Mutating an antibody Fv against a muconolactone isomerase domain

The antibody Fv considered here covers a mostly helical surface on a muconolactone isomerase domain-containing protein from Candidatus Methanomassiliicoccus intestinalis. One helix offers nonpolar proline, isoleucine and tryptophan side chains, while a second helical stretch presents several acidic residues around a glycine.

Target sequence: MKFLALMKINNDGIGNNDEENRKILTEKIIPGLKILESWEADGKLEGGLFHGQRSAVLIVEAESLDELDGMMETLHLNGAFDADIIELQPISDALAKDEEVLKTLDSSDA

Starting heavy and light variable domains: VH: QVQLQQSGAELVRPGTSVKVSCKASGYTFTYFAYEWIKQRPGQGLEWIGVIEPILGNTNYNEKFRVKATLTADKSSSTAYMQLSSLTSDDSAVYFCARAPLHYWGQGTLVTVSA VL: DIVMTQAAPSVPVTPGESVSISCRSSKSLLRSGGDNYLFWFLQRPGQSPQVLIYRATKRASGVPDRFSGSGSGTAFTLRISRVEAEDVGVYYCMQKYDETKTFGSGTRLEIK

Predicted structure:
């Protein structure tokens, strides 16, 4: 199954001065990006980060929501991002559903 | 299917160390962090810490920072917890779990006895 | 550390009735995304804990719909409707808001 992960910087990823920001980069941001890079190299996810802001859009292949939640928890351990997860259906499934709806509407006209 | 198989019960003497293993199967080991939980007989659950196996980063409950050392071996898909300087207070069942605690190992009983 | 309080150490129930188990946290568990980072676990005698509810309200896979979670911020409730014999055990709440996870002391469900 495919899932959309919308990742945004959270309070843990924002420091009040250069010293705090350096710590957040070295302890949270860069480690999280290294994890994402490893998973991308495996072909487990694709997508990228936005230019000019701390946000990412990822498409992740997972067998279940439990698997994906575990991956996001693991990433959160090493990163400063919150993720919103949206399950995606294949385009073919959406097409088949709407063709079925059309058949129902056509039968009602009879 | 996701499985976490822990090593067997340990009977050990005070002042020694013990290493508990947690072998993962049925999924890709490096996609998850591994958590460890202590439960003394008839008592509640205490979170010890977590390790992610790609970078080896850990986070410990401060109560256990000196007591426990977490490691992971990517090649064997196994997480480890070593407990040092054992005392009777360390006698407990120790669980490993895959983040976010949806899959748990069967537990490993550690008994510290003179 | 965030302290998790389960005020009732045990709760008796008659089979078929409903019961609620309470949990309070010393700090709000609500994150900016709108989720509360509160988990409920059941540990049956001699078994490993199993997750029932994650993020305060979401049932884990395979958990019957007679289990439901509610609450926000610092106060949370697990409701079990139509209690069955298999529901006997100790129920724990846990916060995952901080990097250090902490459990409540547990509430034992006893069938009368």

All structures and outcomes described here come from computation, and none has been measured. Numbering runs sequentially along each chain and follows no antibody scheme. Antibody residues are marked heavy or light, and unmarked residues belong to the target. Each variant is built on the baseline, the best design so far, and compared with it.

The first variant combines heavy p.Tyr31Ile/p.Asn57Asp with light p.Tyr54Ile. Heavy Tyr31, in CDR-H1, lies against target Trp39, Lys44 and Met71, whereas heavy Asn57 only grazes Pro31, and light Tyr54 grazes Leu65 and Asp69. The combination is predicted to be detrimental to binding and is dropped. No reliable pose emerges, and the loss cannot be assigned to any one mutation.

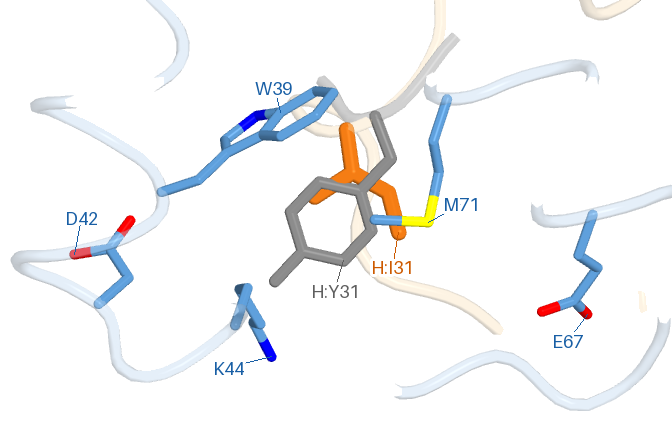
Heavy p.Tyr31Ile near target Trp39, Lys44 and Met71, with the old side chain in gray, the new one in orange and target residues in blue. Throughout, dashed lines are the polar contacts of just the one model drawn; the text goes by what most predictions agree on, which may be fewer bonds.

Light p.Arg31Tyr replaces a CDR-L1 arginine that forms a salt bridge with target Asp12. In summary, the prediction is a neutral change, and the baseline stays. The tyrosine finds no lasting contact, which suggests that this salt bridge contributes little.

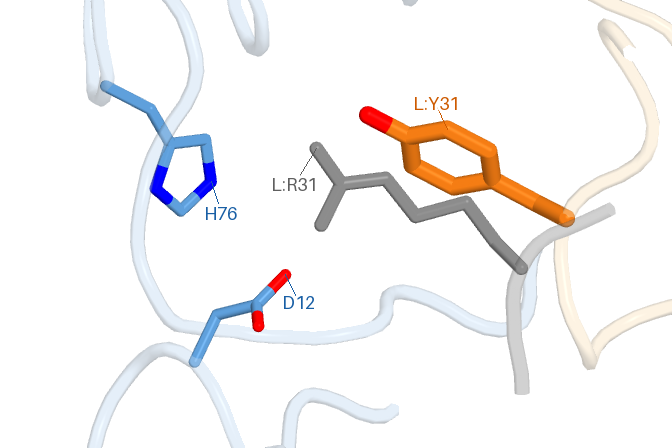
Light p.Arg31Tyr with target Asp12 and His76.

Heavy p.Tyr31Phe removes the hydroxyl from the ring that meets Trp39, Lys44 and Met71. Once it is made, the modelled interaction is preserved, and the baseline is kept. Phenylalanine rests against Trp39, Asp42 and Lys44, while light Arg31 loses its bridge to Asp12. The hydroxyl appears dispensable when the ring remains.

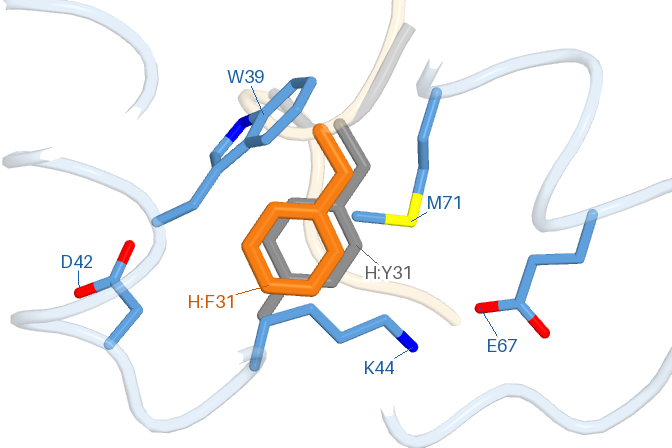
Heavy p.Tyr31Phe with target Trp39, Asp42 and Lys44.

Heavy p.Tyr31Leu puts a branched aliphatic side chain at the same site beside Trp39, Lys44 and Met71. The mutation is expected to be detrimental to binding and is discarded. The complex cannot be modelled with confidence, but the contrast with phenylalanine suggests that hydrophobicity alone is insufficient. A flat ring probably fits better against the tryptophan and the methylene groups of the lysine.

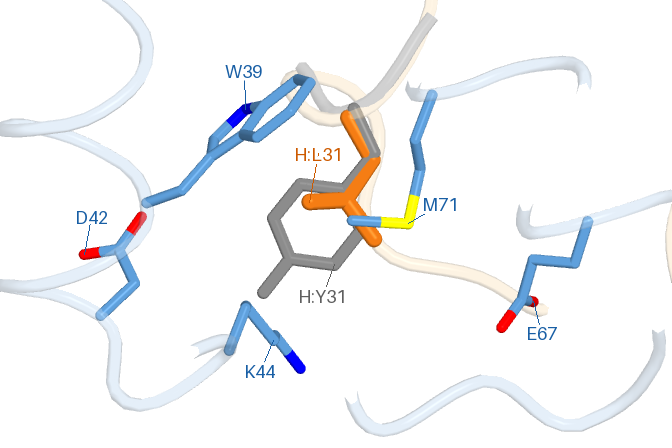
Heavy p.Tyr31Leu with target Trp39, Lys44 and Met71.

Heavy p.Tyr103Phe alters a CDR-H3 residue with no persistent target contact. The computed result is a neutral change, which is not adopted. Phenylalanine also stays out of contact, so the hydroxyl presumably has no role at the interface.

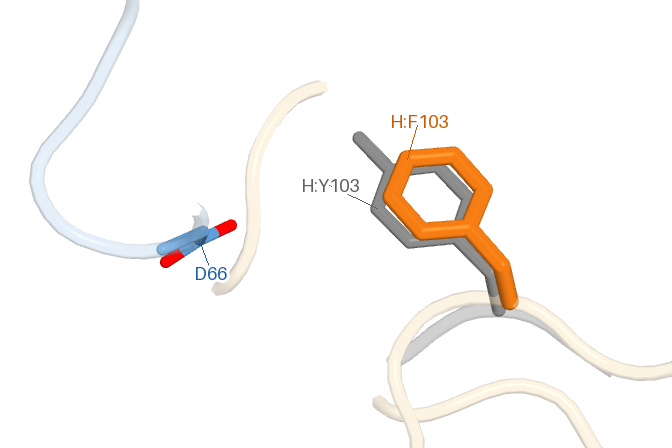
Heavy p.Tyr103Phe with target Asp66.

Heavy p.Phe32Leu/p.Pro100Ile comes with light p.Tyr54Asn. Heavy Phe32 covers Glu67, Gly70 and Met71, heavy Pro100 meets Asp69, Gly70 and Glu73, and light Tyr54, in the framework, skims Leu65 and Asp69. With all three made, the predicted interaction holds level, and the baseline stands. Heavy Leu32 reaches only Gly70, and light Asn54 brushes Asp66. Heavy Ile100 contacts Asp66, Asp69 and Glu73, adding a backbone hydrogen bond to the last. Gains in one loop may offset losses in another.

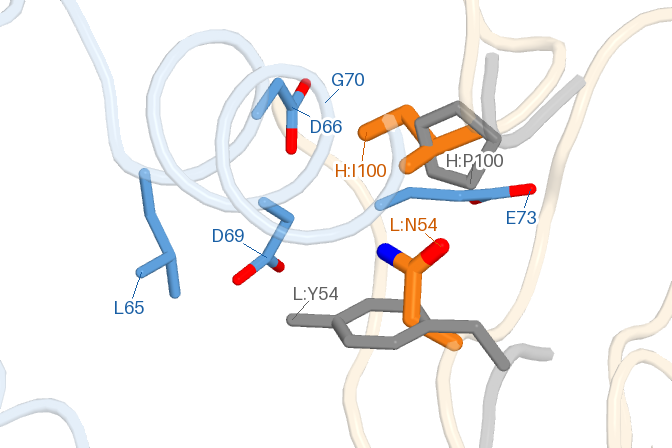
Heavy p.Pro100Ile and light p.Tyr54Asn with target Asp66, Asp69 and Glu73.

Heavy p.Thr30Trp/p.Ala33Thr/p.Leu55Trp enlarges three side chains. Heavy Thr30 and heavy Ala33 make backbone hydrogen bonds to Trp39 and Thr74 respectively, and heavy Leu55 lies on Pro31, Lys34 and Ile35. The set is predicted to be neutral for binding and is left aside. Heavy Trp30 spreads over Ser38, Trp39 and Asp42, heavy Thr33 keeps its hold on Thr74, and heavy Trp55 retains only Lys34. New hydrogen bonds link heavy Tyr31 to Thr74 and light Ser32 to Asn10, but light Arg31 approaches the similarly charged Lys28. The added bulk seems merely to trade contacts.

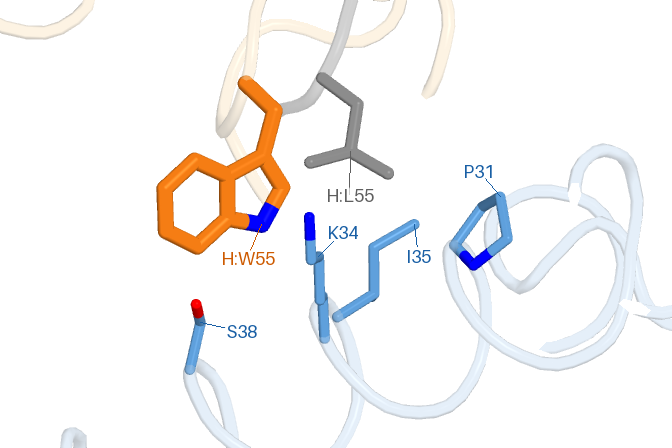
Heavy p.Leu55Trp with target Pro31, Lys34 and Ile35.

Heavy p.Tyr31Val is joined by light p.Ser61Phe/p.Lys101Arg. These replace, in order, the ring against Trp39, Lys44 and Met71, a serine in marginal contact with Asp66, and a lysine paired with Glu73. In summary, the prediction is a setback, and the variant is dropped. There is no dependable pose to inspect. Loss of the ring would fit the leucine result, although the light mutations may also contribute.

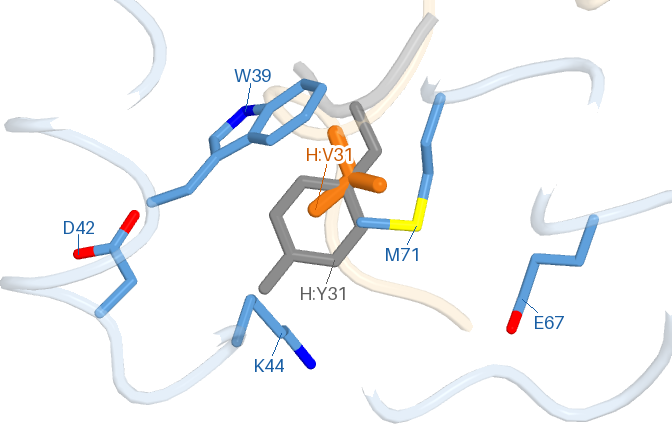
Heavy p.Tyr31Val with target Trp39, Lys44 and Met71.

Heavy p.Ile54Leu moves the branch point of a CDR-H2 side chain resting on Ile35, Ser38 and Trp39. Once it is made, the modelled interaction is preserved, leaving the baseline in place. Leucine touches only Ile35, and heavy Thr30 loses its backbone bond to Trp39. This part of the interface apparently tolerates looser packing.

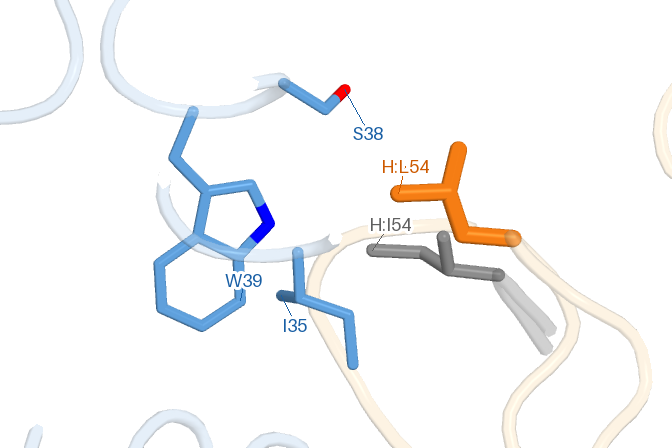
Heavy p.Ile54Leu with target Ile35, Ser38 and Trp39.

Heavy p.Ile54Val shortens that same side chain, alongside light p.Leu30Lys/p.Glu99Ser. Light Leu30 has no stable target partner, and light Glu99 forms a salt bridge with Lys28. The variant is expected to be neutral for binding and is not kept. Heavy Val54 retains Ile35, light Lys30 remains unengaged, and light Ser99 meets Asn78. The bridge to Lys28 thus seems replaceable, at least in this combination.

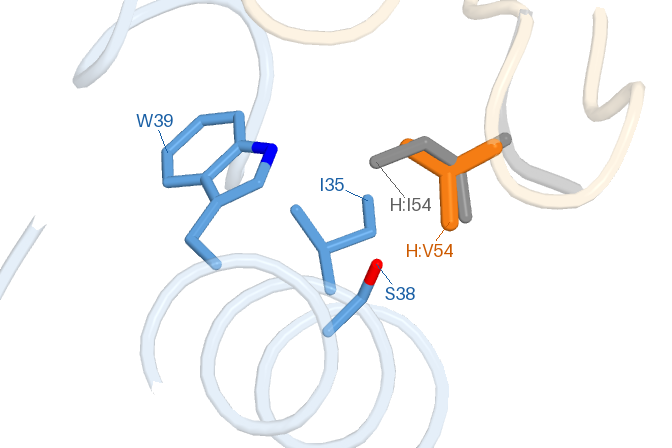
Heavy p.Ile54Val with target Ile35, Ser38 and Trp39.

Heavy p.Phe32Arg introduces a positive charge where the ring covers Glu67, Gly70 and Met71. The computed result is a large setback, and the mutation is rejected. Without a trustworthy pose, the reason can only be inferred. A glycine leaves a flat patch on a helix that suits a nonpolar partner, and burying arginine there may cost more than the nearby acids repay. The leucine tolerated earlier, among other mutations, fits this reading.

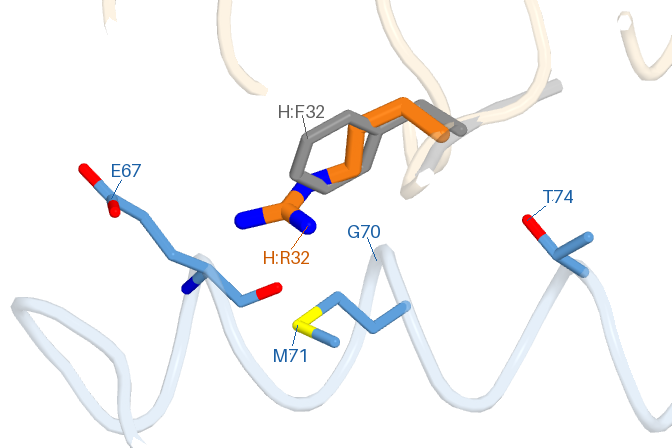
Heavy p.Phe32Arg with target Glu67, Gly70 and Met71.

Heavy p.His102Tyr changes a CDR-H3 histidine that touches Asp66 and forms a hydrogen bond with it. Once it is made, the predicted interaction is strengthened, and this variant becomes the baseline. Tyrosine still lies against Asp66, though without the hydrogen bond. Its larger ring may cover the helix better, but the contacts alone do not explain the gain.

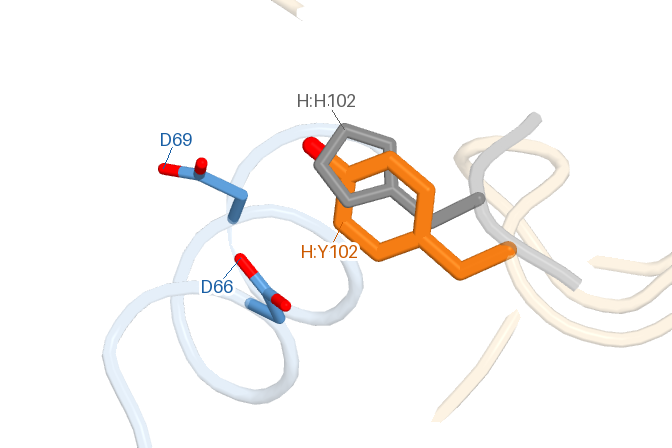
Heavy p.His102Tyr with target Asp66 and Asp69.

Heavy p.Ala33Leu enlarges the residue that sits against Thr74 and makes a backbone hydrogen bond to it. Relative to the new baseline, it is predicted to be detrimental to binding and is discarded. Leucine keeps these contacts and reaches Glu73 and Leu77, while light Glu99 exchanges Asn78 for a bridge to Lys28. However, heavy Pro100 leaves Gly70, suggesting that the extra bulk disturbs the seating of CDR-H3.

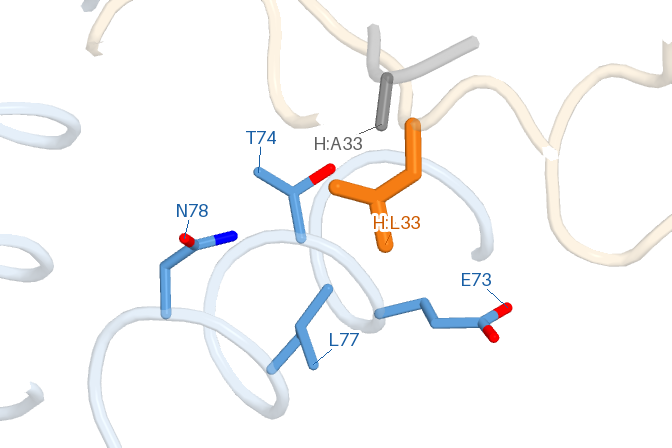
Heavy p.Ala33Leu with target Glu73, Thr74 and Leu77.

Light p.Gly33Asn/p.Asp35Glu/p.Tyr37Trp changes three CDR-L1 residues, none in sustained contact with the target. In summary, the prediction is an improvement, and all three enter the baseline. Light Trp37 just reaches Asn78, the other two make no lasting contact, and light Glu99 shifts from Asn78 to a salt bridge with Lys28. That shift also occurs in the preceding variant, so it is a weak explanation. An effect on loop shape is possible, but no single mutation can be credited.

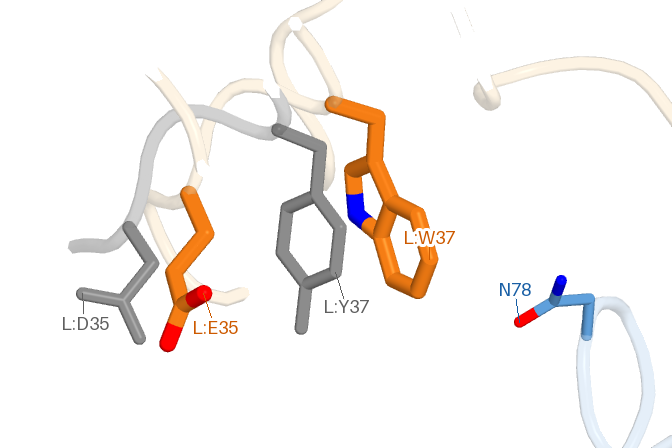
Light p.Asp35Glu/p.Tyr37Trp with target Asn78.

Heavy p.Pro100Gly removes a CDR-H3 ring that now rests on Asp69 and Gly70. With this mutation made, the modelled interaction is strengthened, and the glycine is carried forward. It forms a backbone hydrogen bond to Glu73, and heavy Ala99 moves from Glu73 onto Gly70. Unlike proline, glycine has an amide hydrogen and wide conformational freedom. Isoleucine also bonded to Glu73 in a neutral combination, so small size or flexibility may matter as well.

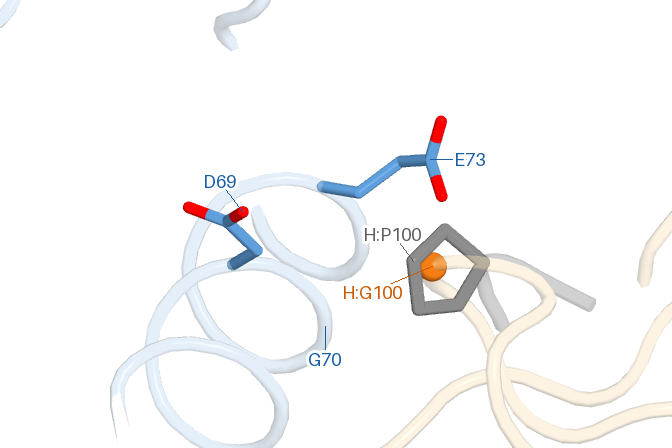
Heavy p.Pro100Gly with target Asp69, Gly70 and Glu73.

Heavy p.Thr30Ala trims the CDR-H1 residue with a backbone hydrogen bond to Trp39. It is expected to be neutral for binding, and the baseline is unchanged. Alanine only brushes Trp39, while heavy Tyr31 gains contact with Met71. Either the bond matters little or the new packing compensates.

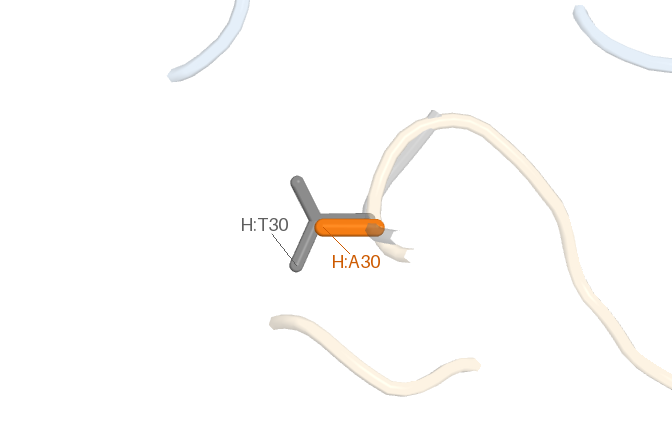
Heavy p.Thr30Ala, with no target residue near enough to be drawn.

Heavy p.Ala99Asn places an amide where the alanine meets Gly70. The computed result is a setback, so alanine stays. Asparagine contacts Glu73 and forms hydrogen bonds with Thr74, including its backbone, and heavy Tyr31 gains Met71. These additions may not repay the cost of desolvating the amide and giving up the close fit at Gly70.

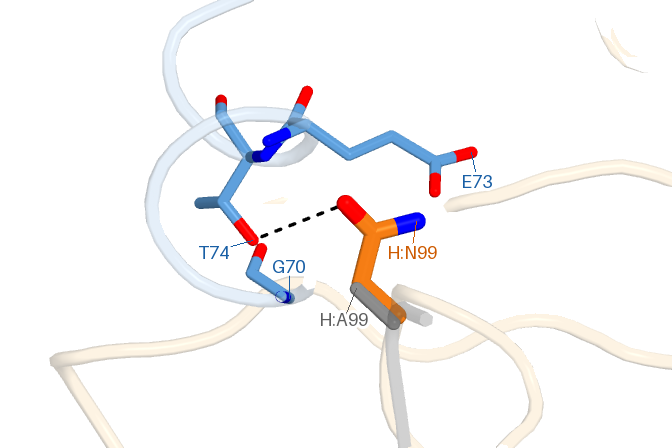
Heavy p.Ala99Asn with target Gly70, Glu73 and Thr74.

The best design overall carries heavy p.Pro100Gly/p.His102Tyr and light p.Gly33Asn/p.Asp35Glu/p.Tyr37Trp. It is predicted to be far better than the starting Fv, and its interface is modelled with confidence. In this complex, heavy Tyr102 forms a hydrogen bond with Asp69, light Arg55 makes a salt bridge to the same residue, and light Ser32 and light Asn33 meet Asp82.

Final sequences: VH: QVQLQQSGAELVRPGTSVKVSCKASGYTFTYFAYEWIKQRPGQGLEWIGVIEPILGNTNYNEKFRVKATLTADKSSSTAYMQLSSLTSDDSAVYFCARAGLYYWGQGTLVTVSA VL: DIVMTQAAPSVPVTPGESVSISCRSSKSLLRSNGENWLFWFLQRPGQSPQVLIYRATKRASGVPDRFSGSGSGTAFTLRISRVEAEDVGVYYCMQKYDETKTFGSGTRLEIK

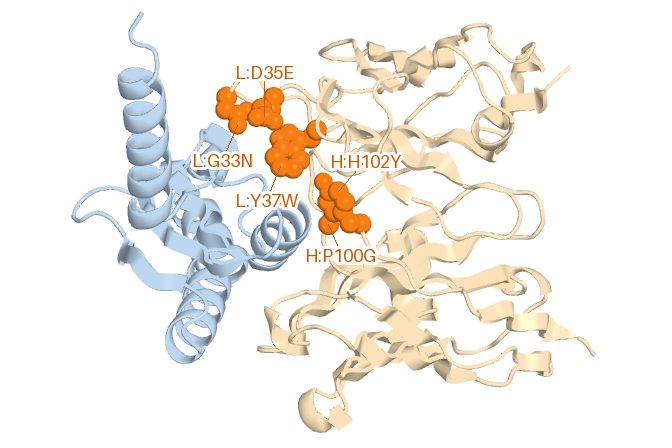
The final complex, with the target in pale blue, the antibody in pale orange and the side chains that differ from the start as orange spheres.

Against this target, the predictions favor an aromatic ring at heavy 31 beside Trp39 and Lys44, and a nonpolar side chain such as phenylalanine at heavy 32 over Gly70 and Met71. Along the helix from Gly70 to Thr74, they favor small residues, with alanine at heavy 33 and heavy 99 and glycine at heavy 100. Tyrosine at heavy 102 is preferred near Asp66 and Asp69, and the three CDR-L1 mutations are favored as a group. Light Arg55 and light Lys96 complement Asp69 and Glu73, although neither has been varied.

Heavy 30, heavy 54, heavy 103 and light 31 tolerate the substitutions tried. The predictions argue against an aliphatic residue at heavy 31, arginine at heavy 32, leucine-sized bulk at heavy 33 and asparagine at heavy 99, even where the larger side chain adds contacts.